The surface covered by this 63-residue minibinder was mostly helical, with a few loop residues alongside, and mixed small nonpolar side chains with polar and charged ones. It belonged to a Fur family transcriptional regulator, the zinc uptake regulator of Bosea sp. CRIB-10.

Target sequence: MAQMTRSTDLDGLIALGTARARSRRQSLTPLRTQVLAVLAAQSRPLGAYDIQRALSASKHMSPISIYRSLEFLMEIGLVHRLATQSAYVLLKRPPAENETLLCLVCRSCGEVDEVSSPAVGQTLGSTLAAASFTPASRLMEVEGDCSDCRRRMSLSHPG

Starting binder sequence: NSEELLQSTVDGLINNYLRKARRASPEEREKILERFLRFMRFFLGDEKRFEKFLRKLRRRMGQ

Co-folded model of the target and the binder:
Amino acid sequence: MAQMTRSTDLDGLIALGTARARSRRQSLTPLRTQVLAVLAAQSRPLGAYDIQRALSASKHMSPISIYRSLEFLMEIGLVHRLATQSAYVLLKRPPAENETLLCLVCRSCGEVDEVSSPAVGQTLGSTLAAASFTPASRLMEVEGDCSDCRRRMSLSHPG
Amino acid sequence: NSEELLQSTVDGLINNYLRKARRASPEEREKILERFLRFMRFFLGDEKRFEKFLRKLRRRMGQ
């Protein structure tokens, strides 16, 4: 039940990706669309090899083409590569200029959730300005334990 | 195993569709289903896999 509330609107993401590709005089090619769909289907980050294997059941996917598709999807802001896991996650919406997107990564199950907060964005912005630092990205990764995993650990360790 | 990963992906795409369909009006549901089926035919690329997907989808919708 809780996992169903995290599902992704693939039609909406395809429409967004198509518009963003067009603004860069590019297209959301069949392969780029297939990579997006694989990521949209999973609630946890996927490595490039997992994406390739899922698509290779449809045959003949080269690793280079997978990486190039991921690179493009990152350029248009639909995909982020997690530094902590060397894996890729789907971003449902890019942050606004003053908005910071938090990727909440559960270290136990690997699921990722997205949260945005104007208050966090304002505090981060003030801190970076005081340091005279211009960020290239307003996306932060936070590792922790999701409520489901915390509940399971409490139930399976009664002492 | 590539086939296991594909079927896990298919399951996830069905879950996403079902969630969207539950939130939609009856008229929107028909359009959403048509788009979903067209996309899955393209995504799976294989008639045998598409028929397997259709059987799985029908069971899930029959709930």

All structures and outcomes here were computed, by predicting each complex and scoring its interface, and none was measured. Each variant was built on the baseline, meaning the best design so far, and compared with it. Its mutations were carried forward only if it ranked better.

S8D + L13Y ranked far worse than the starting design. In the binder's first helix, Ser8 had hydrogen-bonded to target Gln42, and Leu13 had rested on target Ala37 and Ala41. The variant could not be placed reliably on the target. A new charge at 8 or a bulky ring against those alanines might have been responsible, but the two could not be separated.

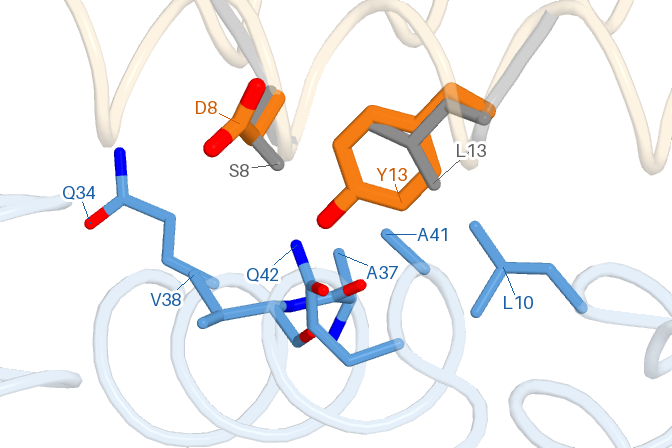
S8D + L13Y is laid onto the earlier design's pose near target Leu10, Gln34, Ala37, Val38, Ala41 and Gln42, with old side chains gray, new ones orange and target residues blue. Here and below, any dashes link polar atoms that lie close in one sampled model; the discussion ignores those that don't recur across predictions.

F39L was predicted to bind much more weakly. Phe39, in the binder's second helix, had lain against target Leu10 and Ala37, and with leucine the binding mode became uncertain. Leucine kept the hydrophobic character, so the ring's reach or flat shape probably mattered.

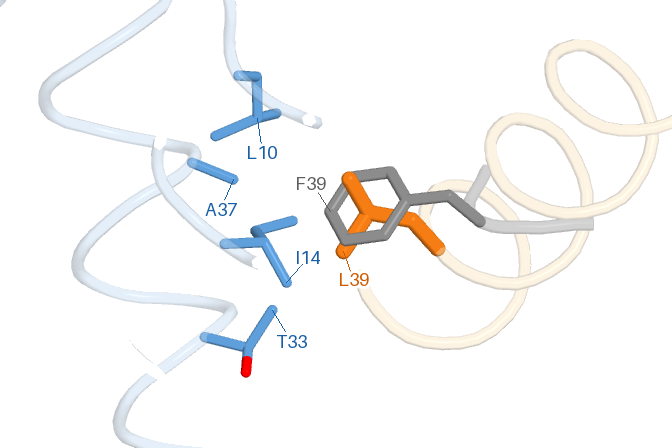
F39L is shown with target Leu10, Ile14, Thr33 and Ala37.

F39V also underperformed heavily in silico, leaving no dependable model of the complex. Valine is shorter still and less comfortable in a helix. Both substitutions suggested that a smaller aliphatic group could not fill the space between target Leu10 and Ala37.

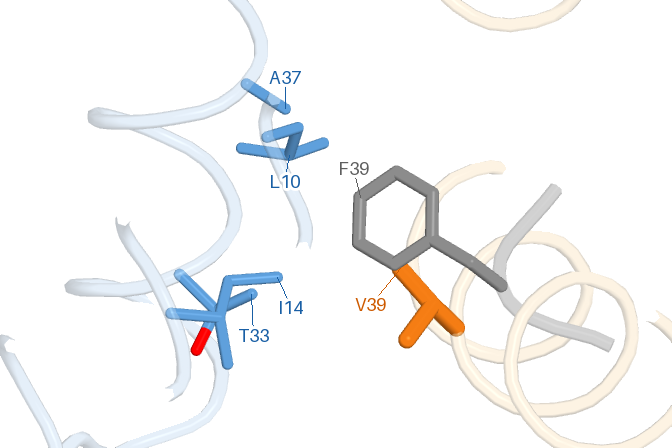
F39V appears beside target Leu10, Ile14, Thr33 and Ala37.

With F43Q, predicted affinity fell sharply. Binder Phe43, a turn further along the second helix, had nestled among target Gln34, Ala37, Val38 and Leu55. No convincing arrangement emerged with glutamine, whose polar amide was presumably a poor replacement for a ring in this largely nonpolar patch.

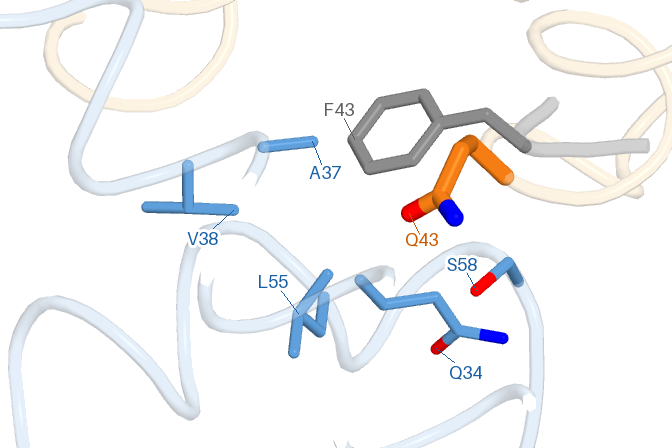
F43Q is drawn with target Gln34, Ala37, Val38, Leu55 and Ser58.

L44S was far inferior by the score. Leu44, in the binder's second helix, had only grazed target Ser58, so its interface contacts did not explain why the docking became unreliable. The leucine may have been supporting the binder's own fold or the placement of neighboring Phe43.

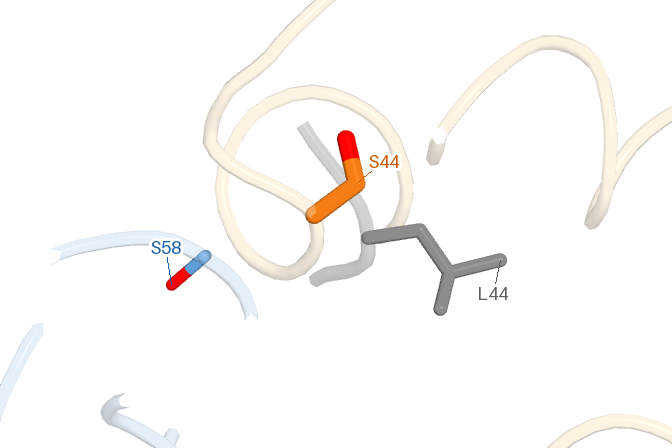
L44S is shown next to target Ser58.

G12K + L44N ranked much worse, and its position on the target was unresolved. Binder Gly12, in the first helix, had been in marginal contact with target Ala41, as Leu44 was with Ser58. Lysine could have crowded the interface, but given the serine result, losing Leu44 might have been enough.

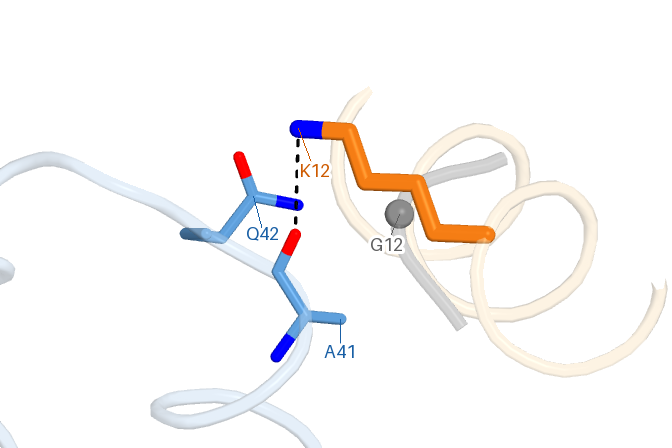
The G12K site is shown with target Ala41 and Gln42.

F43L was predicted to bind far more weakly. The binder ring's contacts with target Gln34, Ala37, Val38 and Leu55 gave way to an uncertain complex. Since nonpolar leucine fared badly just as glutamine had, this patch seemed to need phenylalanine's size and shape as well as its hydrophobicity.

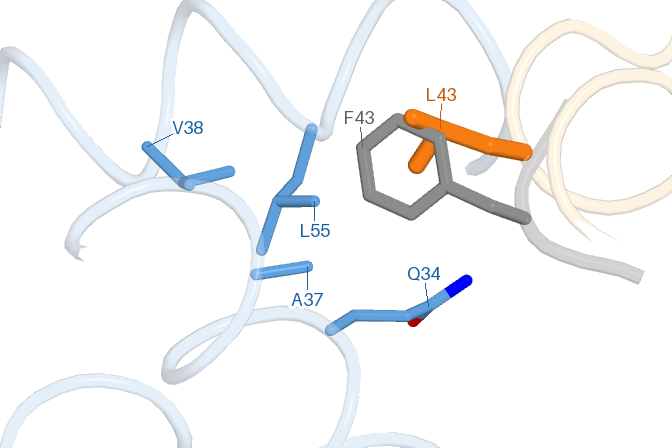
F43L appears among target Gln34, Ala37, Val38 and Leu55.

L13V + F42L underperformed by a wide margin in silico. Binder Leu13 had covered target Ala37 and Ala41, while Phe42, in the second helix, had leaned on target Pro30 and Gln34. Shrinking both left no trustworthy placement, plausibly through lost packing, though either mutation could have dominated.

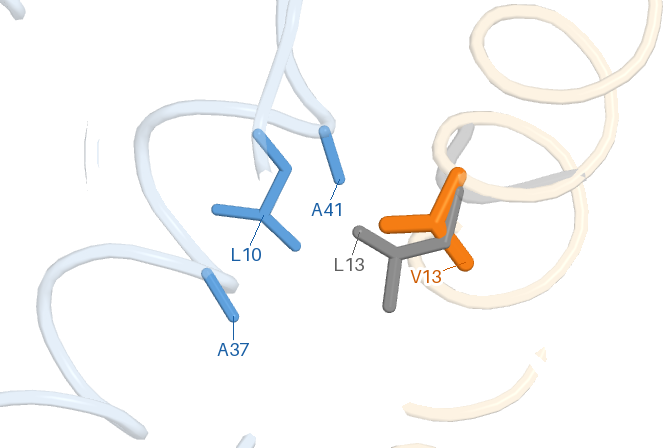
L13V is laid onto the earlier design's pose beside target Leu10, Ala37 and Ala41.

S2A ranked about the same as the baseline and was not kept. Ser2, at the start of the binder's first helix, had touched target Arg53, and alanine touched Ala57 as well. The hydroxyl appeared dispensable, and the extra contact brought no evident benefit.

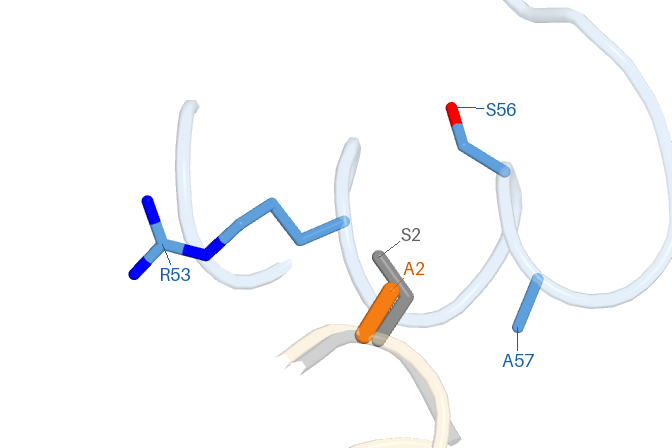
S2A is drawn with target Arg53, Ser56 and Ala57.

For L44W, predicted affinity dropped steeply and the binding mode was again unclear. The faint contact between binder Leu44 and target Ser58 offered little explanation. With small polar and large aromatic replacements both faring badly, leucine may have been satisfying a close steric fit, possibly within the binder.

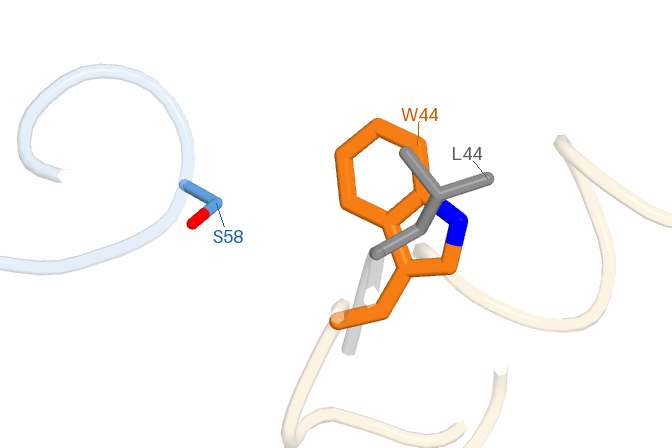
L44W is shown next to target Ser58.

L6N was greatly inferior by the score. Leu6, in the binder's first helix, had sat against target Ala57, and the asparagine variant found no credible seat. An alanine methyl offers an amide no hydrogen bond, and asparagine is a weaker helix former, so both packing and helicity may have suffered.

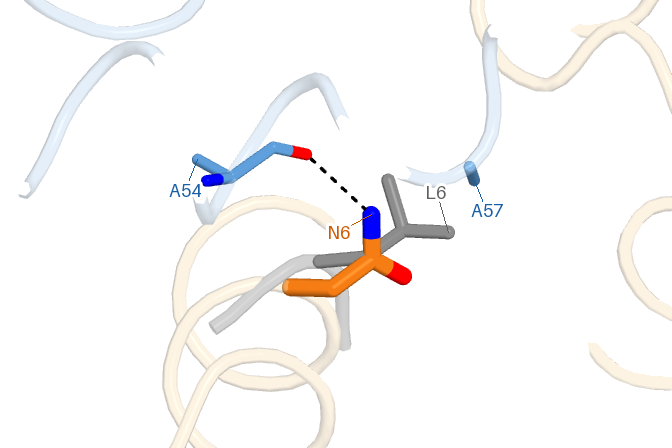
L6N appears with target Ala54 and Ala57.

S2M + K20R ranked worse. Binder Ser2 had met target Arg53, and Lys20, further along the first helix, had formed salt bridges with target Asp9 and Asp11. Arginine preserved the charge, yet the complex was no longer predicted with confidence. Its different geometry or methionine's bulk could have been the cause.

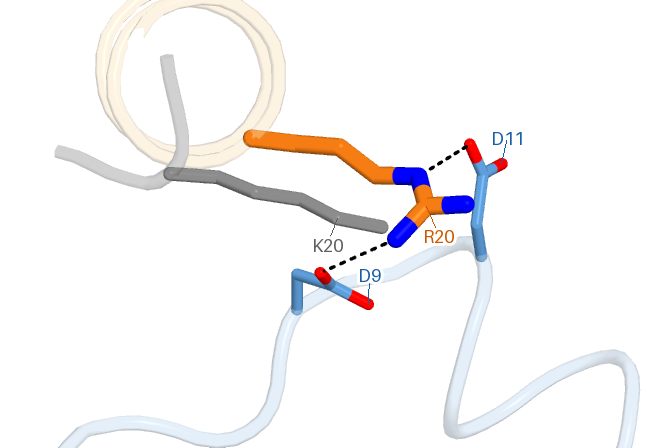
The K20R site is shown with target Asp9 and Asp11.

L6N + L13A was predicted to bind much more weakly, with no reliable docking. It removed the binder leucines that had faced target Ala57 and the Ala37 and Ala41 pair. Because L6N alone had already caused a large drop, this said little about alanine at 13.

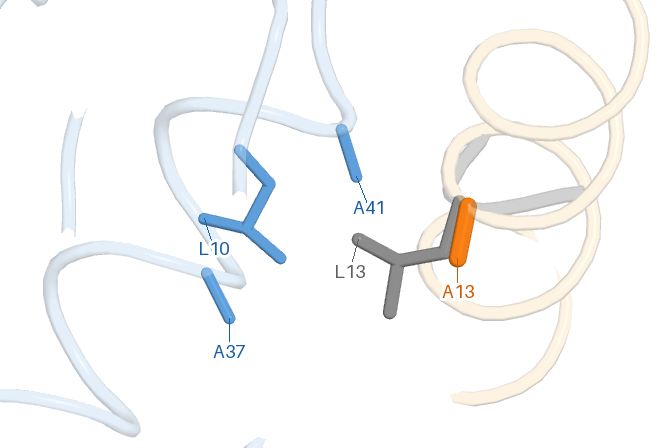
L13A is laid onto the earlier design's pose near target Leu10, Ala37 and Ala41.

R49Y outperformed the starting design in silico and became the baseline. Arg49, in the binder's third helix, had lain against target Ala57 and hydrogen-bonded to its backbone. Tyrosine kept both interactions and reached target Ser58, while binder Phe42 gained contact with target Thr33. The ring probably covered these small residues better while still providing a hydrogen-bonding group.

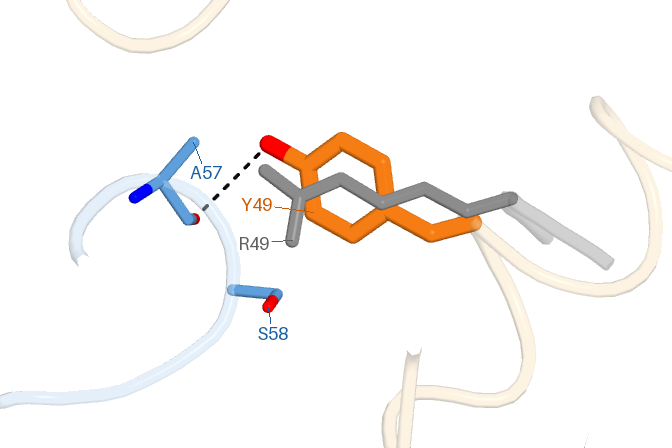
R49Y is drawn with target Ala57 and Ser58.

T9L ranked far worse than the new baseline. Thr9, in the binder's first helix, had fitted against target Val38 and Ala41, and with leucine the placement became doubtful. Extra hydrophobicity might seem suitable there, but the space was probably too tight for the longer side chain.

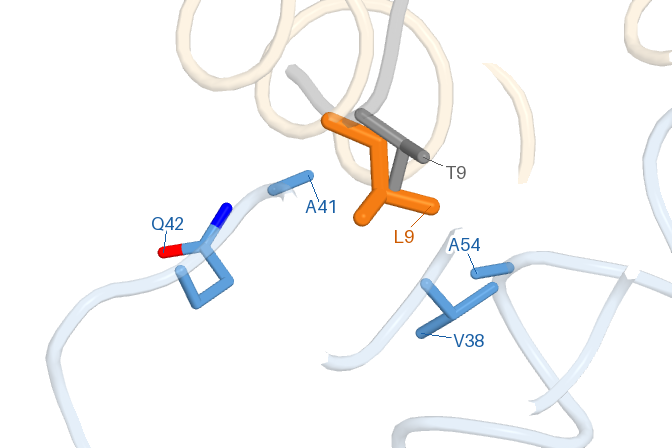
T9L appears among target Val38, Ala41, Gln42 and Ala54.

With L5F, predicted affinity rose, and the mutation joined R49Y in the baseline. Leu5, in the binder's first helix, had contacted target Arg53 and Ala54. Phenylalanine retained those and extended to target Asp50, suggesting that a longer nonpolar side chain could cover more of this helix.

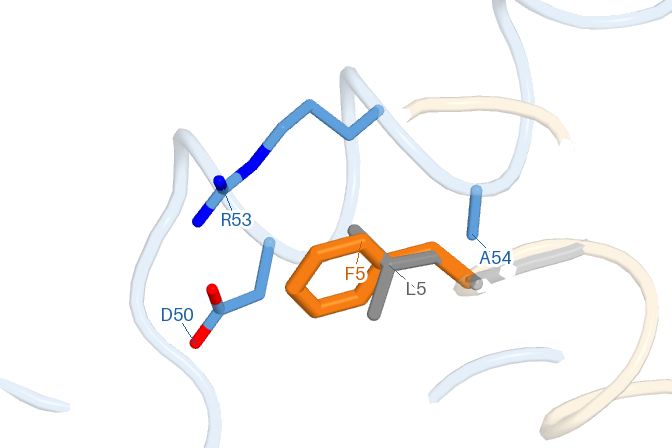
L5F is shown with target Asp50, Arg53 and Ala54.

R35Y + Y49M was far inferior by the score. Arg35, in the binder's second helix, had formed a salt bridge with target Asp11, whereas tyrosine merely brushed Asp11 and Ile14. Met49 stayed against target Ala57 but lost the backbone hydrogen bond and the Ser58 contact.

The binder's first helix was affected too: Phe5 picked up target Gln42, but Ser2 and Leu6 lost Ala57, and Thr9 lost Ala41. Giving up the salt bridge and hydrogen bond was a plausible cause, although neither mutation was tested alone.

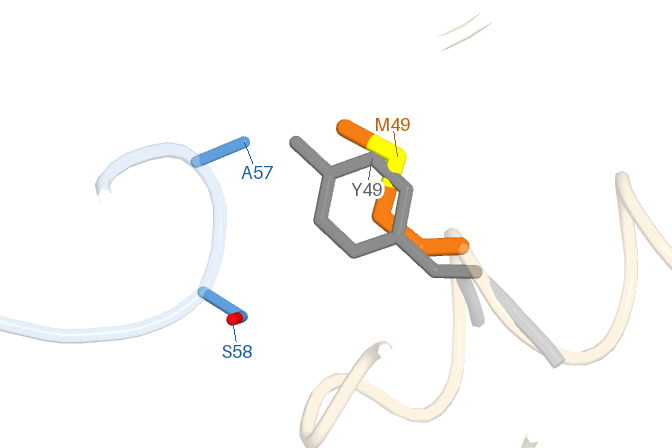
The Y49M site is drawn with target Ala57 and Ser58.

F42M underperformed in silico. Binder Phe42 had spanned target Pro30, Thr33 and Gln34, while methionine reached only Gln34. A flexible chain apparently could not match the broad face of the ring, which is well suited to lying against proline.

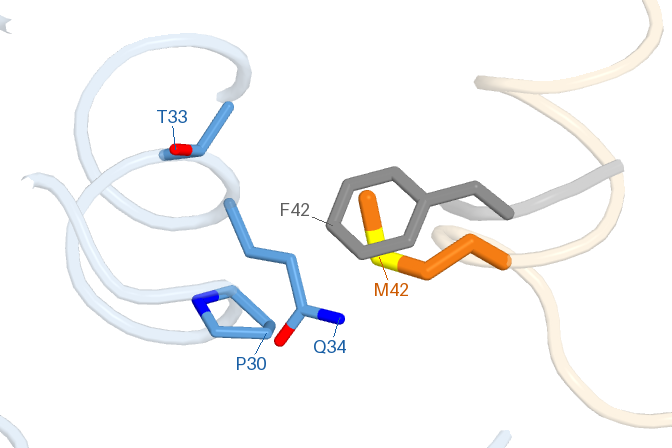
F42M appears beside target Pro30, Thr33 and Gln34.

S2N + F5M was predicted to bind more tightly and became the baseline. Binder Ser2 had by then been touching only target Ala57, whereas asparagine contacted Arg53, Ser56 and Ala57. Met5 kept the contacts Phe5 had made with target Asp50, Arg53 and Ala54. The gain could have come from wider coverage at 2, a more adaptable fit at 5, or both.

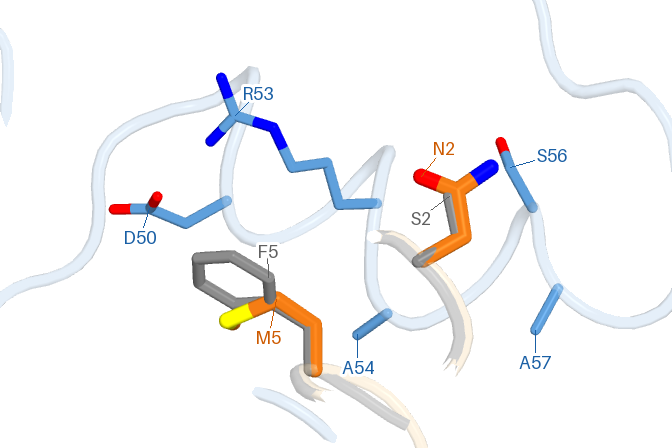
S2N + F5M is shown with target Asp50, Arg53, Ala54, Ser56 and Ala57.

That variant was the best overall. It carried S2N + L5M + R49Y relative to the starting design, ranked far better than it, and had a confidently predicted interface.

Final binder sequence: NNEEMLQSTVDGLINNYLRKARRASPEEREKILERFLRFMRFFLGDEKYFEKFLRKLRRRMGQ

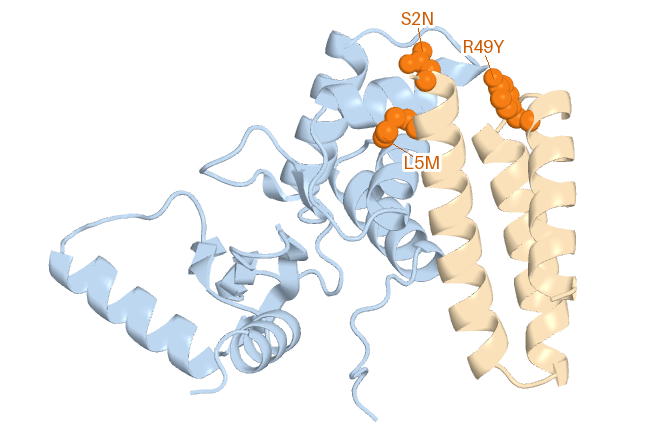
The whole final complex is shown with the target pale blue, the binder pale orange and side chains that differ from the start as orange spheres.

For this target, the predictions favored an aromatic core on the binder's second helix: Phe39 against target Leu10, Ile14 and Ala37, Phe42 across Pro30, Thr33 and Gln34, and Phe43 among Gln34, Ala37, Val38 and Leu55. Every replacement tried at these positions ranked worse, including nonpolar ones. They also favored keeping binder Leu6 against target Ala57, compact Thr9 against Val38 and Ala41, and Leu44 despite its minimal target contact. Binder Leu13, facing target Ala41, looked worth preserving, though it was only changed in combination.

The gains came around the target helix running from Asp50 to Ser58. There the predictions favored a long nonpolar side chain at binder position 5, best as methionine paired with Asn2, and a tyrosine at 49 that both covered Ala57 and hydrogen-bonded to its backbone.

The best model also retained salt bridges from binder Lys20 to target Asp9 and Asp11 and from binder Arg35 to Asp11. Binder Ser8, Asn16 and Arg23 hydrogen-bonded to target Gln42, the Ala40 backbone and Thr5, respectively, although none of these polar contacts was tested in isolation. The changes the predictions most clearly argued against were shrinking the core rings, putting polar groups at binder positions 6 or 43, enlarging Thr9 and replacing Leu44.